# Side-chain swaps in a nanobody against an actinomycete Nudix hydrolase

The starting design is a 116-residue nanobody modelled against a Nudix hydrolase domain-containing protein from Actinomycetes. All structures and effects reported here are computed predictions, not measurements.

Target sequence: MPIPPYVAALRSHVGHDLLWLPGVTAVVRRARGPATEVLLVRRVDDGTWTPVTGIVDPGEEPAVAAAREALEEADVVIRVDRLARVGVTDEVAYPNGDRSVYLDLTFACTWVSGEGRVADDESTDVRWCTRDELEDLRPTLAAHMRARIEAALSGESAARFVTG

Starting nanobody: QVQLQESGGGLVQAGGSLRLSCVASGRISPDQIMVWFRQAPGKERKFVAAILRSATLYAESVKGRFTISRDNAKNTVHLQMNSLKPEDTAVYYCHSFDVGGEESYWGKGTQVTVSS

Co-folded model of the target and the binder:
């Protein structure tokens, strides 16, 4: 997905100044026999692995944004089951000089259909990973992304919230 | 509750076109996922296409030939089917669900038959 029109409009006024933006994470899960797999995408901008993530558009419900991003980024249809985690990110600095901090709403989601593939120019790869395979990705799967995945896989009904 | 009604099916020769419509009896939010499925005789139901707001997804077997679209003002979803093949013969079902999965509606289906 290219830069959302709202963000582009903001950037036309503030340039590279720090923006605070609402973001979502969709931890998309599917059954593989007795195991659960999680959908990961590899980001073009820094080469790291993440769940599906994206920016909430003005007037868009966060759960809808999660489902929309999954379609746009990874060609999967999902159901959004529960809010798993709320937190904020450290500052993200992009190669073009843009700086953002995100409010992150992490959702546990269930795969409905679609094969999962690179569907936009923000990702270079798409993969379904088991918990063991997630451990193999540690160098390129950041700790804060693992925390989002763990919250979604936890089985807890209440969302986790970060306090420090 | 919302009822979905498909129309536009029929008999068509290979290479022809059909346009299916799915009309909802009530307002369908742009935030509902709208999906077309199809079921050939003796086969399981298979995904064809989906739309959520402006984002779309197509089964590989129909990419480039079928187009899903929605007209929110008319509570209608369309499936334009071009370059039809005998293997497209099936009952086509319209399906709607909210992203949380709490409300889900199915149409009764419309028959599409493609003769060689």
């Amino acid at each position: 997905m290219p830069i959302p029109p709202y963000v582009a409009a903001l950037r036309s006024h503030v340039g590279h100044d720090l923006l605070w933006l609402p973001g979502v994470t969709a931890v998309v899960r599917r059954a593989r026999g007795p195991a659960t797999e999680v959908l990961l995408v590899r980001r073009v901008d820094d080469g790291t692995w993440t769940p599906v993530t994206g920016i909430v558009d003005p007037g868009e419900e966060p759960a809808v944004a999660a489902a929309r991003e999954a379609l746009e980024e990874a060609d999967v249809v999902i159901r959004v089951d529960r809010l798993a985690r709320v937190g904020v990110t450290d500052e993200v600095a992009y190669p073009n000089g843009d700086r953002s901090v995100y409010l992150d709403l992490t959702f546990a989601c269930t795969w409905v259909s679609g094969e999962g593939r690179v569907a936009d120019d923000e990702s270079t790869d798409v993969r379904w990973c088991t918990r063991d395979e997630l451990e193999d990705l540690r160098p390129t799967l950041a700790a804060h992304m693992r925390a989002r995945i763990e919250a979604a896989l936890s089985g807890e009904s209440a969302a986790r919230f970060v306090t420090g | 509750q919302v009822q979905l009604q498909e129309s536009g099916g029929g008999l068509v020769q290979a290479g022809g076109s059909l346009r299916l419509s799915c009309v909802a009896s009530g307002r369908i939010s742009p935030d509902q996922i709208m999906v077309w499925f199809r079921q050939a005789p003796g086969k399981e139901r298979k995904f064809v296409a989906a739309i959520l707001r402006s984002a779309t997804l197509y089964a590989e077997s129909v990419k480039g030939r079928f187009t899903i679209s929605r007209d929110n003002a008319k509570n209608t979803v369309h499936l334009q089917m071009n370059s039809l093949k005998p293997e497209d013969t099936a009952v086509y079902y319209c399906h709607s669900f909210d992203v949380g999965g709490e409300e889900s509606y199915w149409g009764k289906g419309t028959q599409v038959t493609v003769s060689s």

Residues are numbered sequentially along each chain, not by an antibody scheme. The nanobody lies across a target helix, running from Ala63 to Glu72, and the neighbouring strands. Its CDR2 residues Leu52, Ala55 and Leu57 cover the helix around target Leu71. In CDR1, Asp31 meets target Val64 and Ile33 meets target Val77. In CDR3, Phe97 rests on target Arg79, while Val99 sits between the helix and a strand. Framework Phe47 contacts target Ser113. This design is the first lead.

## D31Y

For the D31Y variant, we'd expect binding on par with the starting design's. Tyrosine lies against target Val64, as aspartate does. Binder Arg53 gains a salt bridge to target Glu60 but also approaches the like-charged target Arg68, so the changes may offset each other.

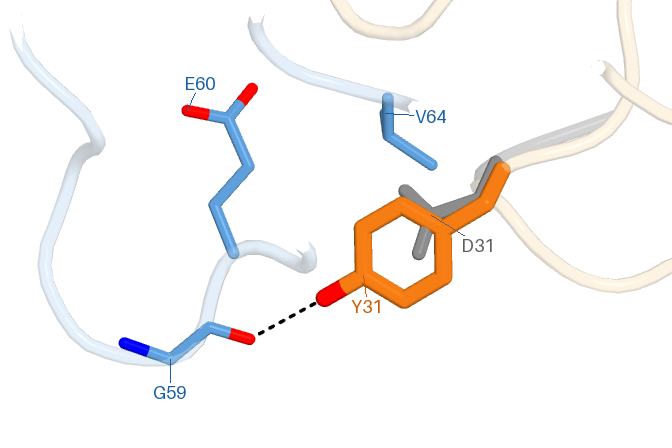
D31Y near target Gly59, Glu60 and Val64, with the old side chain in gray, the new one in orange and target residues in blue. Here and below, any dashes link polar atoms that lie close in one sampled model; the description keeps to bonds found in a majority of the models.

## A55G, V99Y and G100M

The predicted binding call for A55G, V99Y and G100M together is a large loss. No reliable pose emerges. In the current lead, binder Val99 nestles against target Ala63, Val64 and Ala67 and forms a backbone hydrogen bond with target Val80. Tyrosine may be too bulky there, although the three swaps cannot be separated.

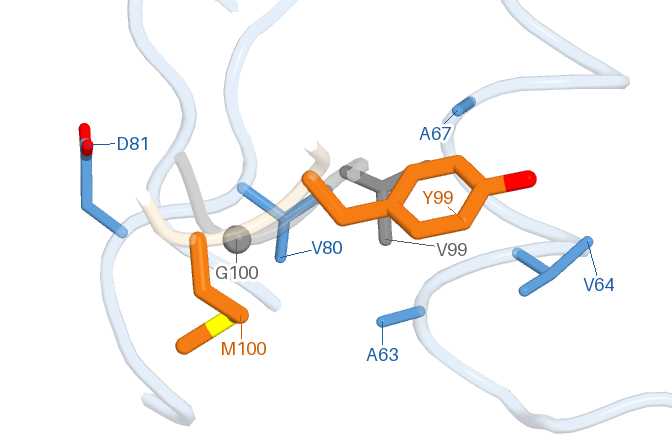
V99Y and G100M with target Ala63, Val64, Ala67, Val80 and Asp81.

## D31M, L52K and V99W

With D31M, L52K and V99W, the prediction is much poorer binding, and the model cannot place the nanobody with confidence. Lysine brings a positive charge to where binder Leu52 contacts target Ala67, Arg68 and Leu71, and tryptophan greatly enlarges binder position 99. Either could be disruptive.

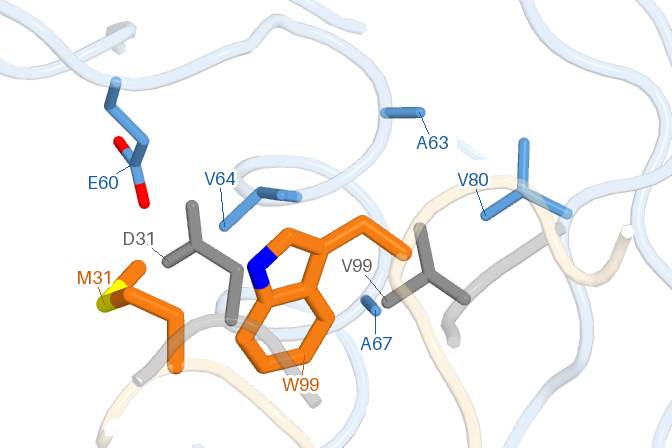
V99W and D31M with target Glu60, Ala63, Val64, Ala67 and Val80.

## V99M

Under V99M, the modelled interface becomes much weaker, with no dependable pose. Methionine is hydrophobic, like valine, but longer and unbranched. This single swap suggests that the site beside target Ala63, Val64 and Ala67 selects for shape as well as nonpolar character.

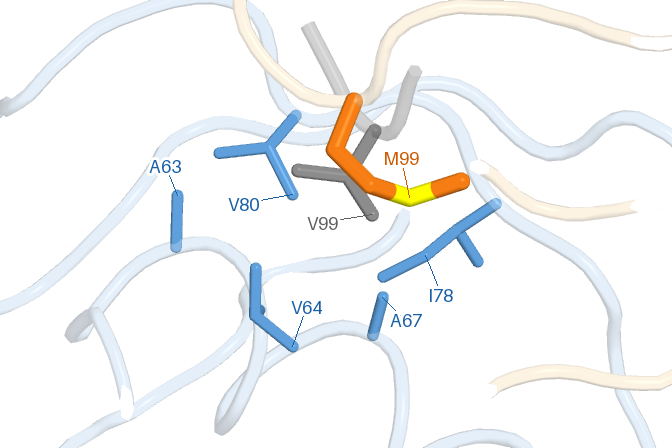
V99M among target Ala63, Val64, Ala67, Ile78 and Val80.

## D31G, L52A and L57F

Once D31G, L52A and L57F are introduced, binding is expected to fall sharply. The pose is uncertain. Alanine removes most of the side chain that binder Leu52 lays on the helix, while phenylalanine adds bulk beside target Leu71 and Asp75. Their separate contributions are unknown.

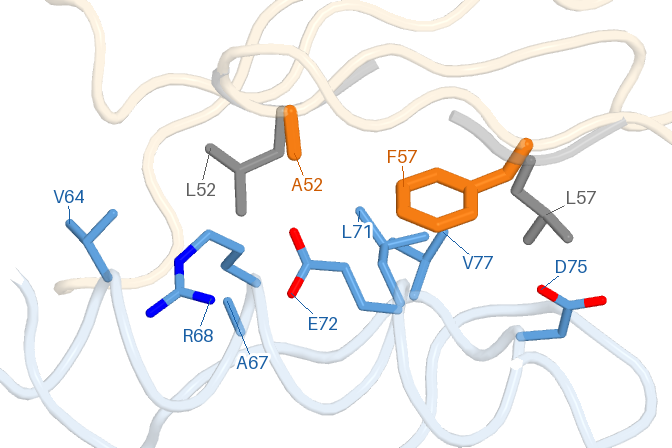
L57F and L52A laid onto the earlier design's pose, with target Ala67, Arg68, Leu71 and Asp75.

## D31N

Predicted binding with D31N holds at about the current lead's level. Asparagine keeps the contact with target Val64 while removing a negative charge. Taken with D31Y, this suggests that binder position 31 tolerates changes of both charge and size.

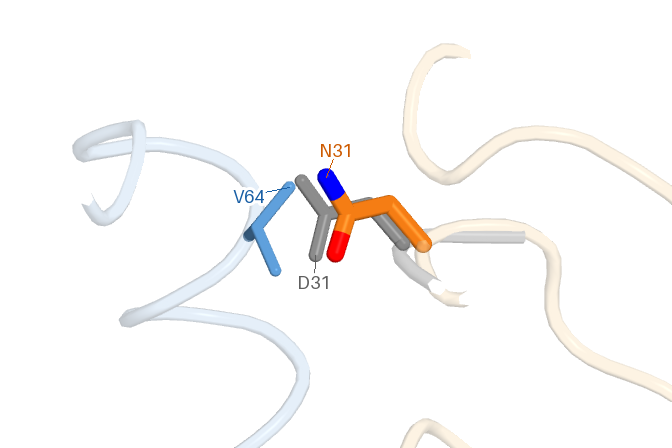
D31N beside target Val64.

## L52Y, R53H and G101H

For the variant with L52Y, R53H and G101H, we'd expect far weaker binding than the current lead's. It has no well-defined pose. In the lead, binder Arg53 only grazes target Glu60 and Val64, and binder Gly101 grazes target Arg79. Leu52 is the most engaged of the three, so crowding of the helix by tyrosine is a plausible but unisolated cause.

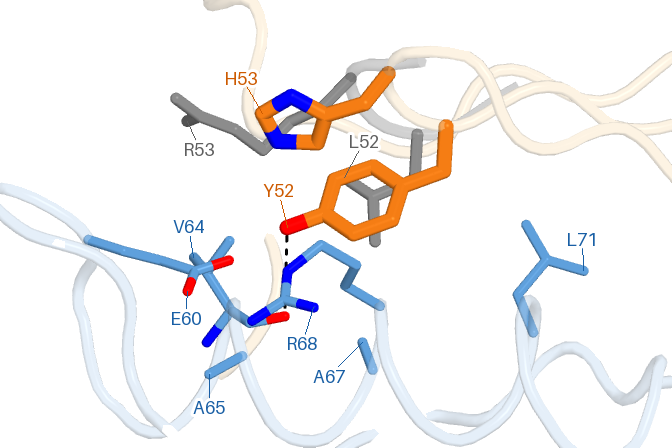
L52Y and R53H with target Glu60, Val64, Ala67, Arg68 and Leu71.

## R53K, L57K and V99E

The computed binding call for R53K, L57K and V99E is a large loss, without a trustworthy pose. R53K preserves charge, but the other swaps put charged groups in place of hydrophobic contacts. Glutamate at binder position 99 seems especially ill suited to the target's alanines and valine, though it is not tested alone.

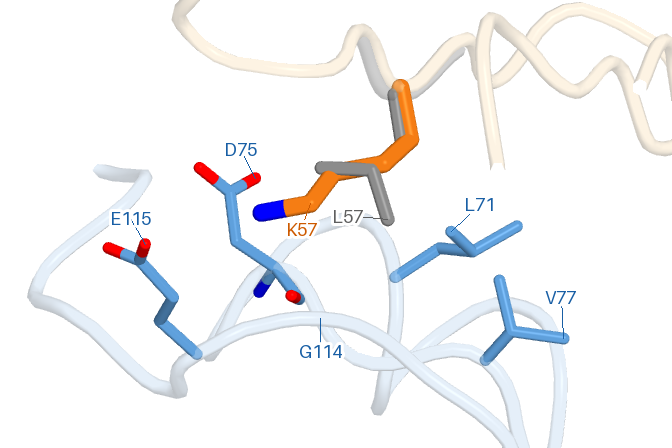
L57K laid onto the earlier design's pose, with target Leu71, Asp75, Val77, Gly114 and Glu115.

## V99I

For V99I, the prediction is poorer binding, though the drop is smaller than with methionine. The placement is again uncertain. Isoleucine keeps valine's branching and adds just one carbon, which implies little spare room against the target helix.

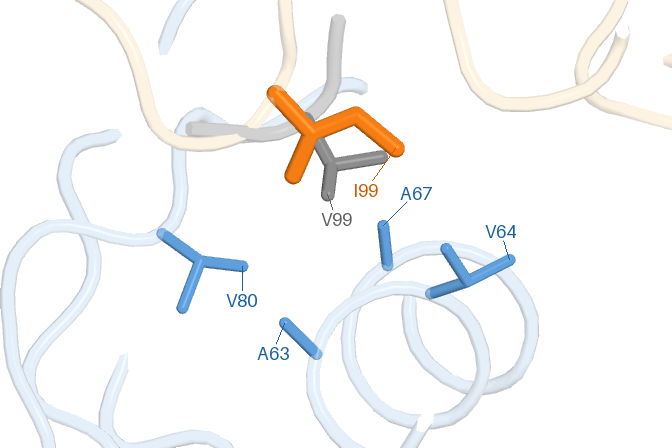
V99I with target Ala63, Val64, Ala67 and Val80.

## A55I

Under A55I, the modelled interface becomes stronger. Alanine contacts target Leu71 and Glu72, and isoleucine keeps both while also reaching target Arg68. Binder Arg53 forms a salt bridge with target Glu60 as well. Wider coverage of the helix may account for the gain, and this design becomes the current lead.

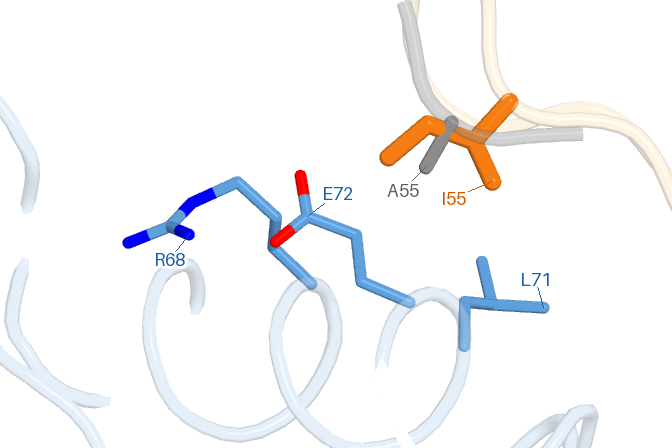
A55I against target Arg68, Leu71 and Glu72.

## L57R, F97I and G100A

Once L57R, F97I and G100A are added, binding is expected to drop far below the current lead's. No convincing pose remains. In this lead, binder Leu57 rests on target Leu71, Asp75 and Val76, while binder Phe97 and Gly100 lightly touch the target strands. Arginine could in principle pair with Asp75, but no such benefit is apparent in this combination.

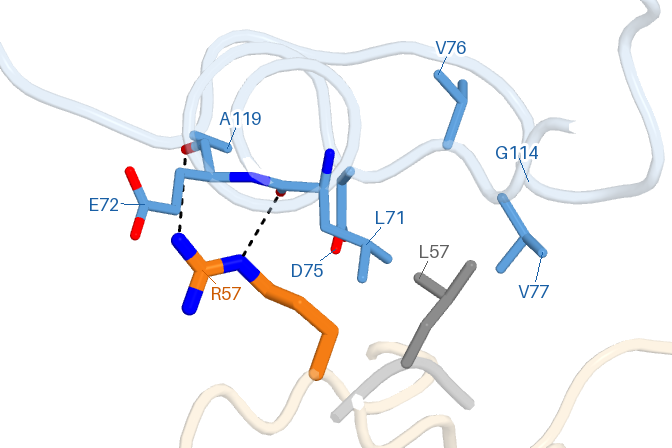
L57R with target Leu71, Glu72, Asp75, Val76 and Val77.

## S54R

Predicted binding with S54R worsens. Neither serine nor arginine makes a persistent target contact here, but neighbouring binder Arg53 loses its salt bridge to target Glu60. A second positive charge may unsettle that part of CDR2.

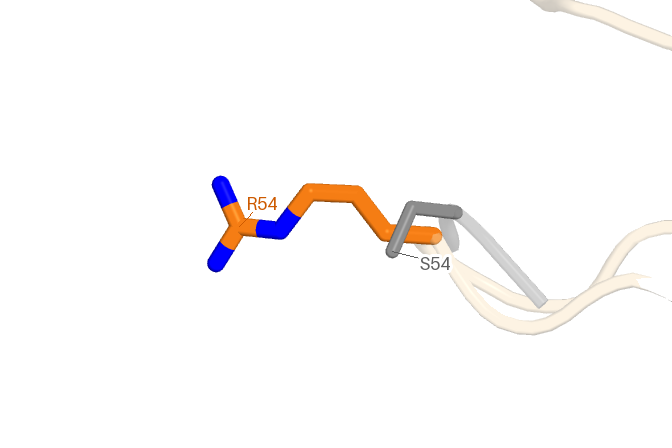
S54R, with no target residue close enough to be drawn.

## T56L

For the T56L variant, we'd expect weaker binding than the current lead's. Binder position 56 has no lasting contact with the target before or after the swap, so the contacts do not explain the decline.

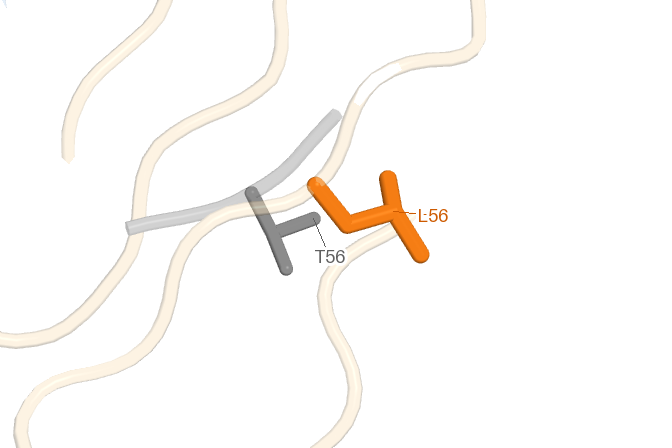
T56L, with no target residue near enough to show.

## G100P

The predicted binding call for G100P is a large loss, and the pose becomes unreliable. Binder Gly100 only brushes target Arg79 and Val80, but it directly follows Val99. Proline restricts the backbone and lacks an amide hydrogen, so it may prevent CDR3 from aligning with the target strand.

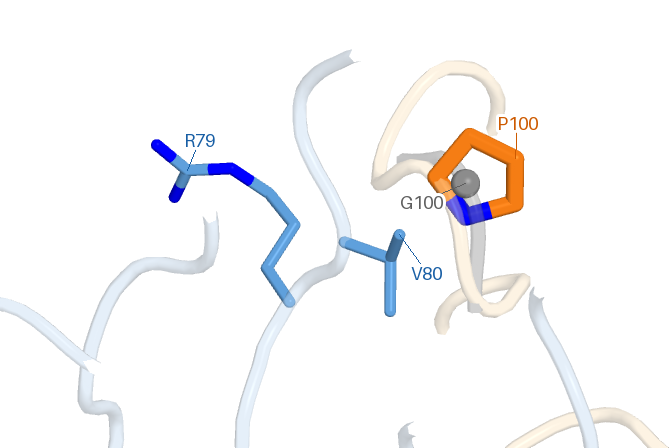
G100P beside target Arg79 and Val80.

## L57G

For L57G, the prediction is much improved binding. Leucine contacts target Leu71, Asp75 and Val76, whereas glycine only skims Leu71 and Asp75. The framework makes new contacts: binder Phe37 with target Ser113, and binder Phe47 with target Val77 and Gly114.

Meanwhile, binder Leu52 loses its packing on target Leu71, binder Val99 its packing on target Val80, and binder Arg53 its salt bridge. Removing the leucine side chain appears to let the nanobody settle differently, with its framework closer to the target. This design becomes the current lead, retaining Ile55.

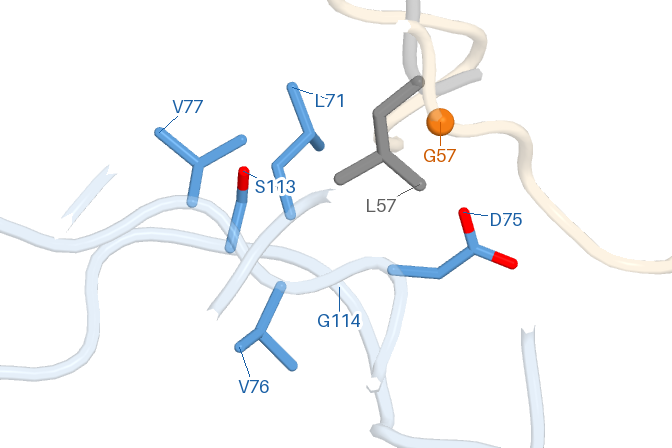
L57G with target Leu71, Asp75, Val76, Val77, Ser113 and Gly114.

## I51W

Under I51W, the modelled interface is about as strong as before, and the swap is not kept. Both side chains make only slight contact with target Leu71. Binder Arg53 regains the bridge to target Glu60 and reaches target Val64, while binder Leu52 loses Val64. As with D31Y, the bridge brings no clear net gain.

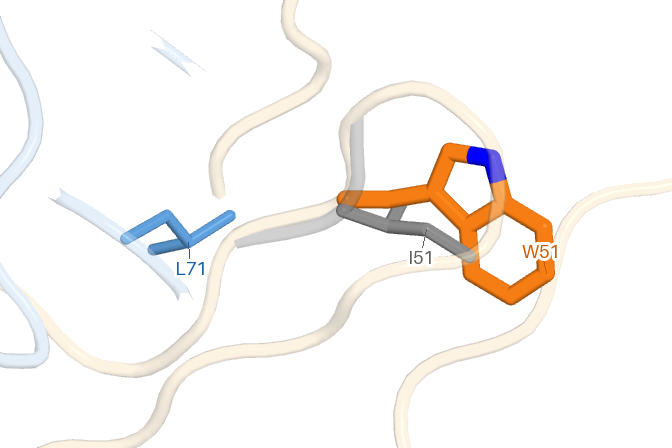
I51W near target Leu71.

## D31S, I55A and G100T

Once D31S, I55A and G100T are combined, binding is expected to increase relative to the current lead. Serine loosens the contact with target Val64. Alanine keeps target Arg68 and Glu72 but gives up Leu71, and threonine lightly touches target Ala63 as well as Val80. Binder Arg53 now lies against target Glu60 and Val64 and forms the salt bridge.

No single swap can be credited. The return to Ala55 suggests that isoleucine's earlier advantage depends on the surrounding residues. All three swaps are carried forward.

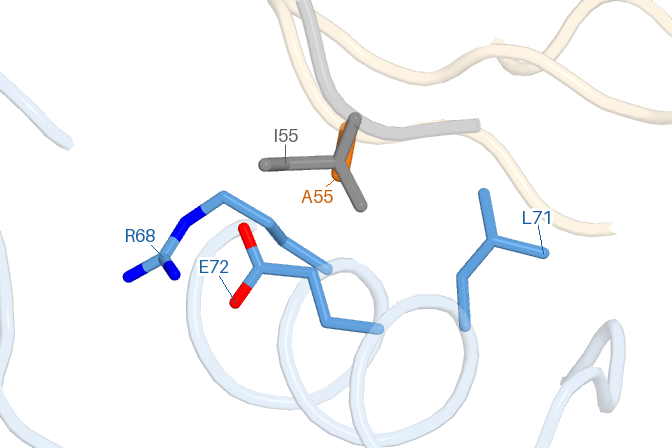
I55A against target Arg68, Leu71 and Glu72.

## The resulting design

The last design is the best overall, with a confidently modelled interface and predicted binding far stronger than the start's. Its net changes are D31S, L57G and G100T.

Final nanobody: QVQLQESGGGLVQAGGSLRLSCVASGRISPSQIMVWFRQAPGKERKFVAAILRSATGYAESVKGRFTISRDNAKNTVHLQMNSLKPEDTAVYYCHSFDVTGEESYWGKGTQVTVSS

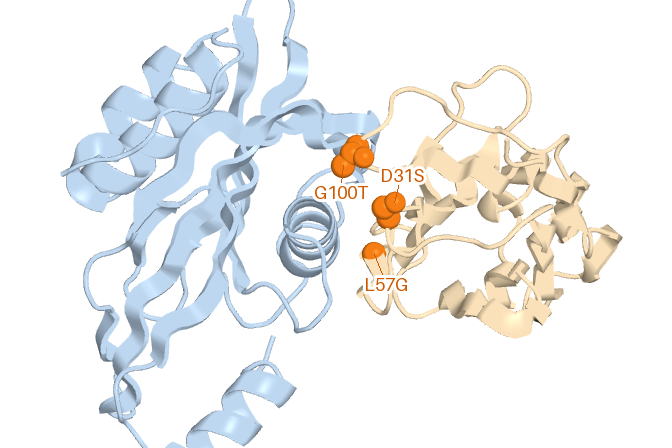
The whole final complex, with the target in pale blue, the binder in pale orange and side chains that differ from the start as orange spheres.

## What the target wants from a binder

The predictions favor closely fitted hydrophobic side chains on the target helix. Binder Val99 covers target Val64 and Ala67, and even isoleucine fares worse there. Binder Leu52 covers target Val64, Ala67 and Arg68. It is worth retaining, although its replacements appear only in combinations. Position 55 accommodates alanine or isoleucine, depending on context.

Along the target strands, the favored design holds backbone hydrogen bonds from binder Val99 to target Val80 and from binder Gly101 to target Arg79, with binder Phe97 lying across target Val77 to Arg79 and Val112. Glycine at binder position 57 gives the largest predicted single gain, apparently by bringing framework Phe37 and Phe47 against the target around Ser113.

Salt bridges join binder Arg53 to target Glu60, binder Glu60 to target Arg117, and binder Lys63 to target Asp75, though the first does not track consistently with predicted binding. Binder position 31 is permissive. The predictions argue against anything larger than valine at 99, proline at 100, arginine at 54 and leucine at 56, and they give no support to bulky or charged side chains at 57.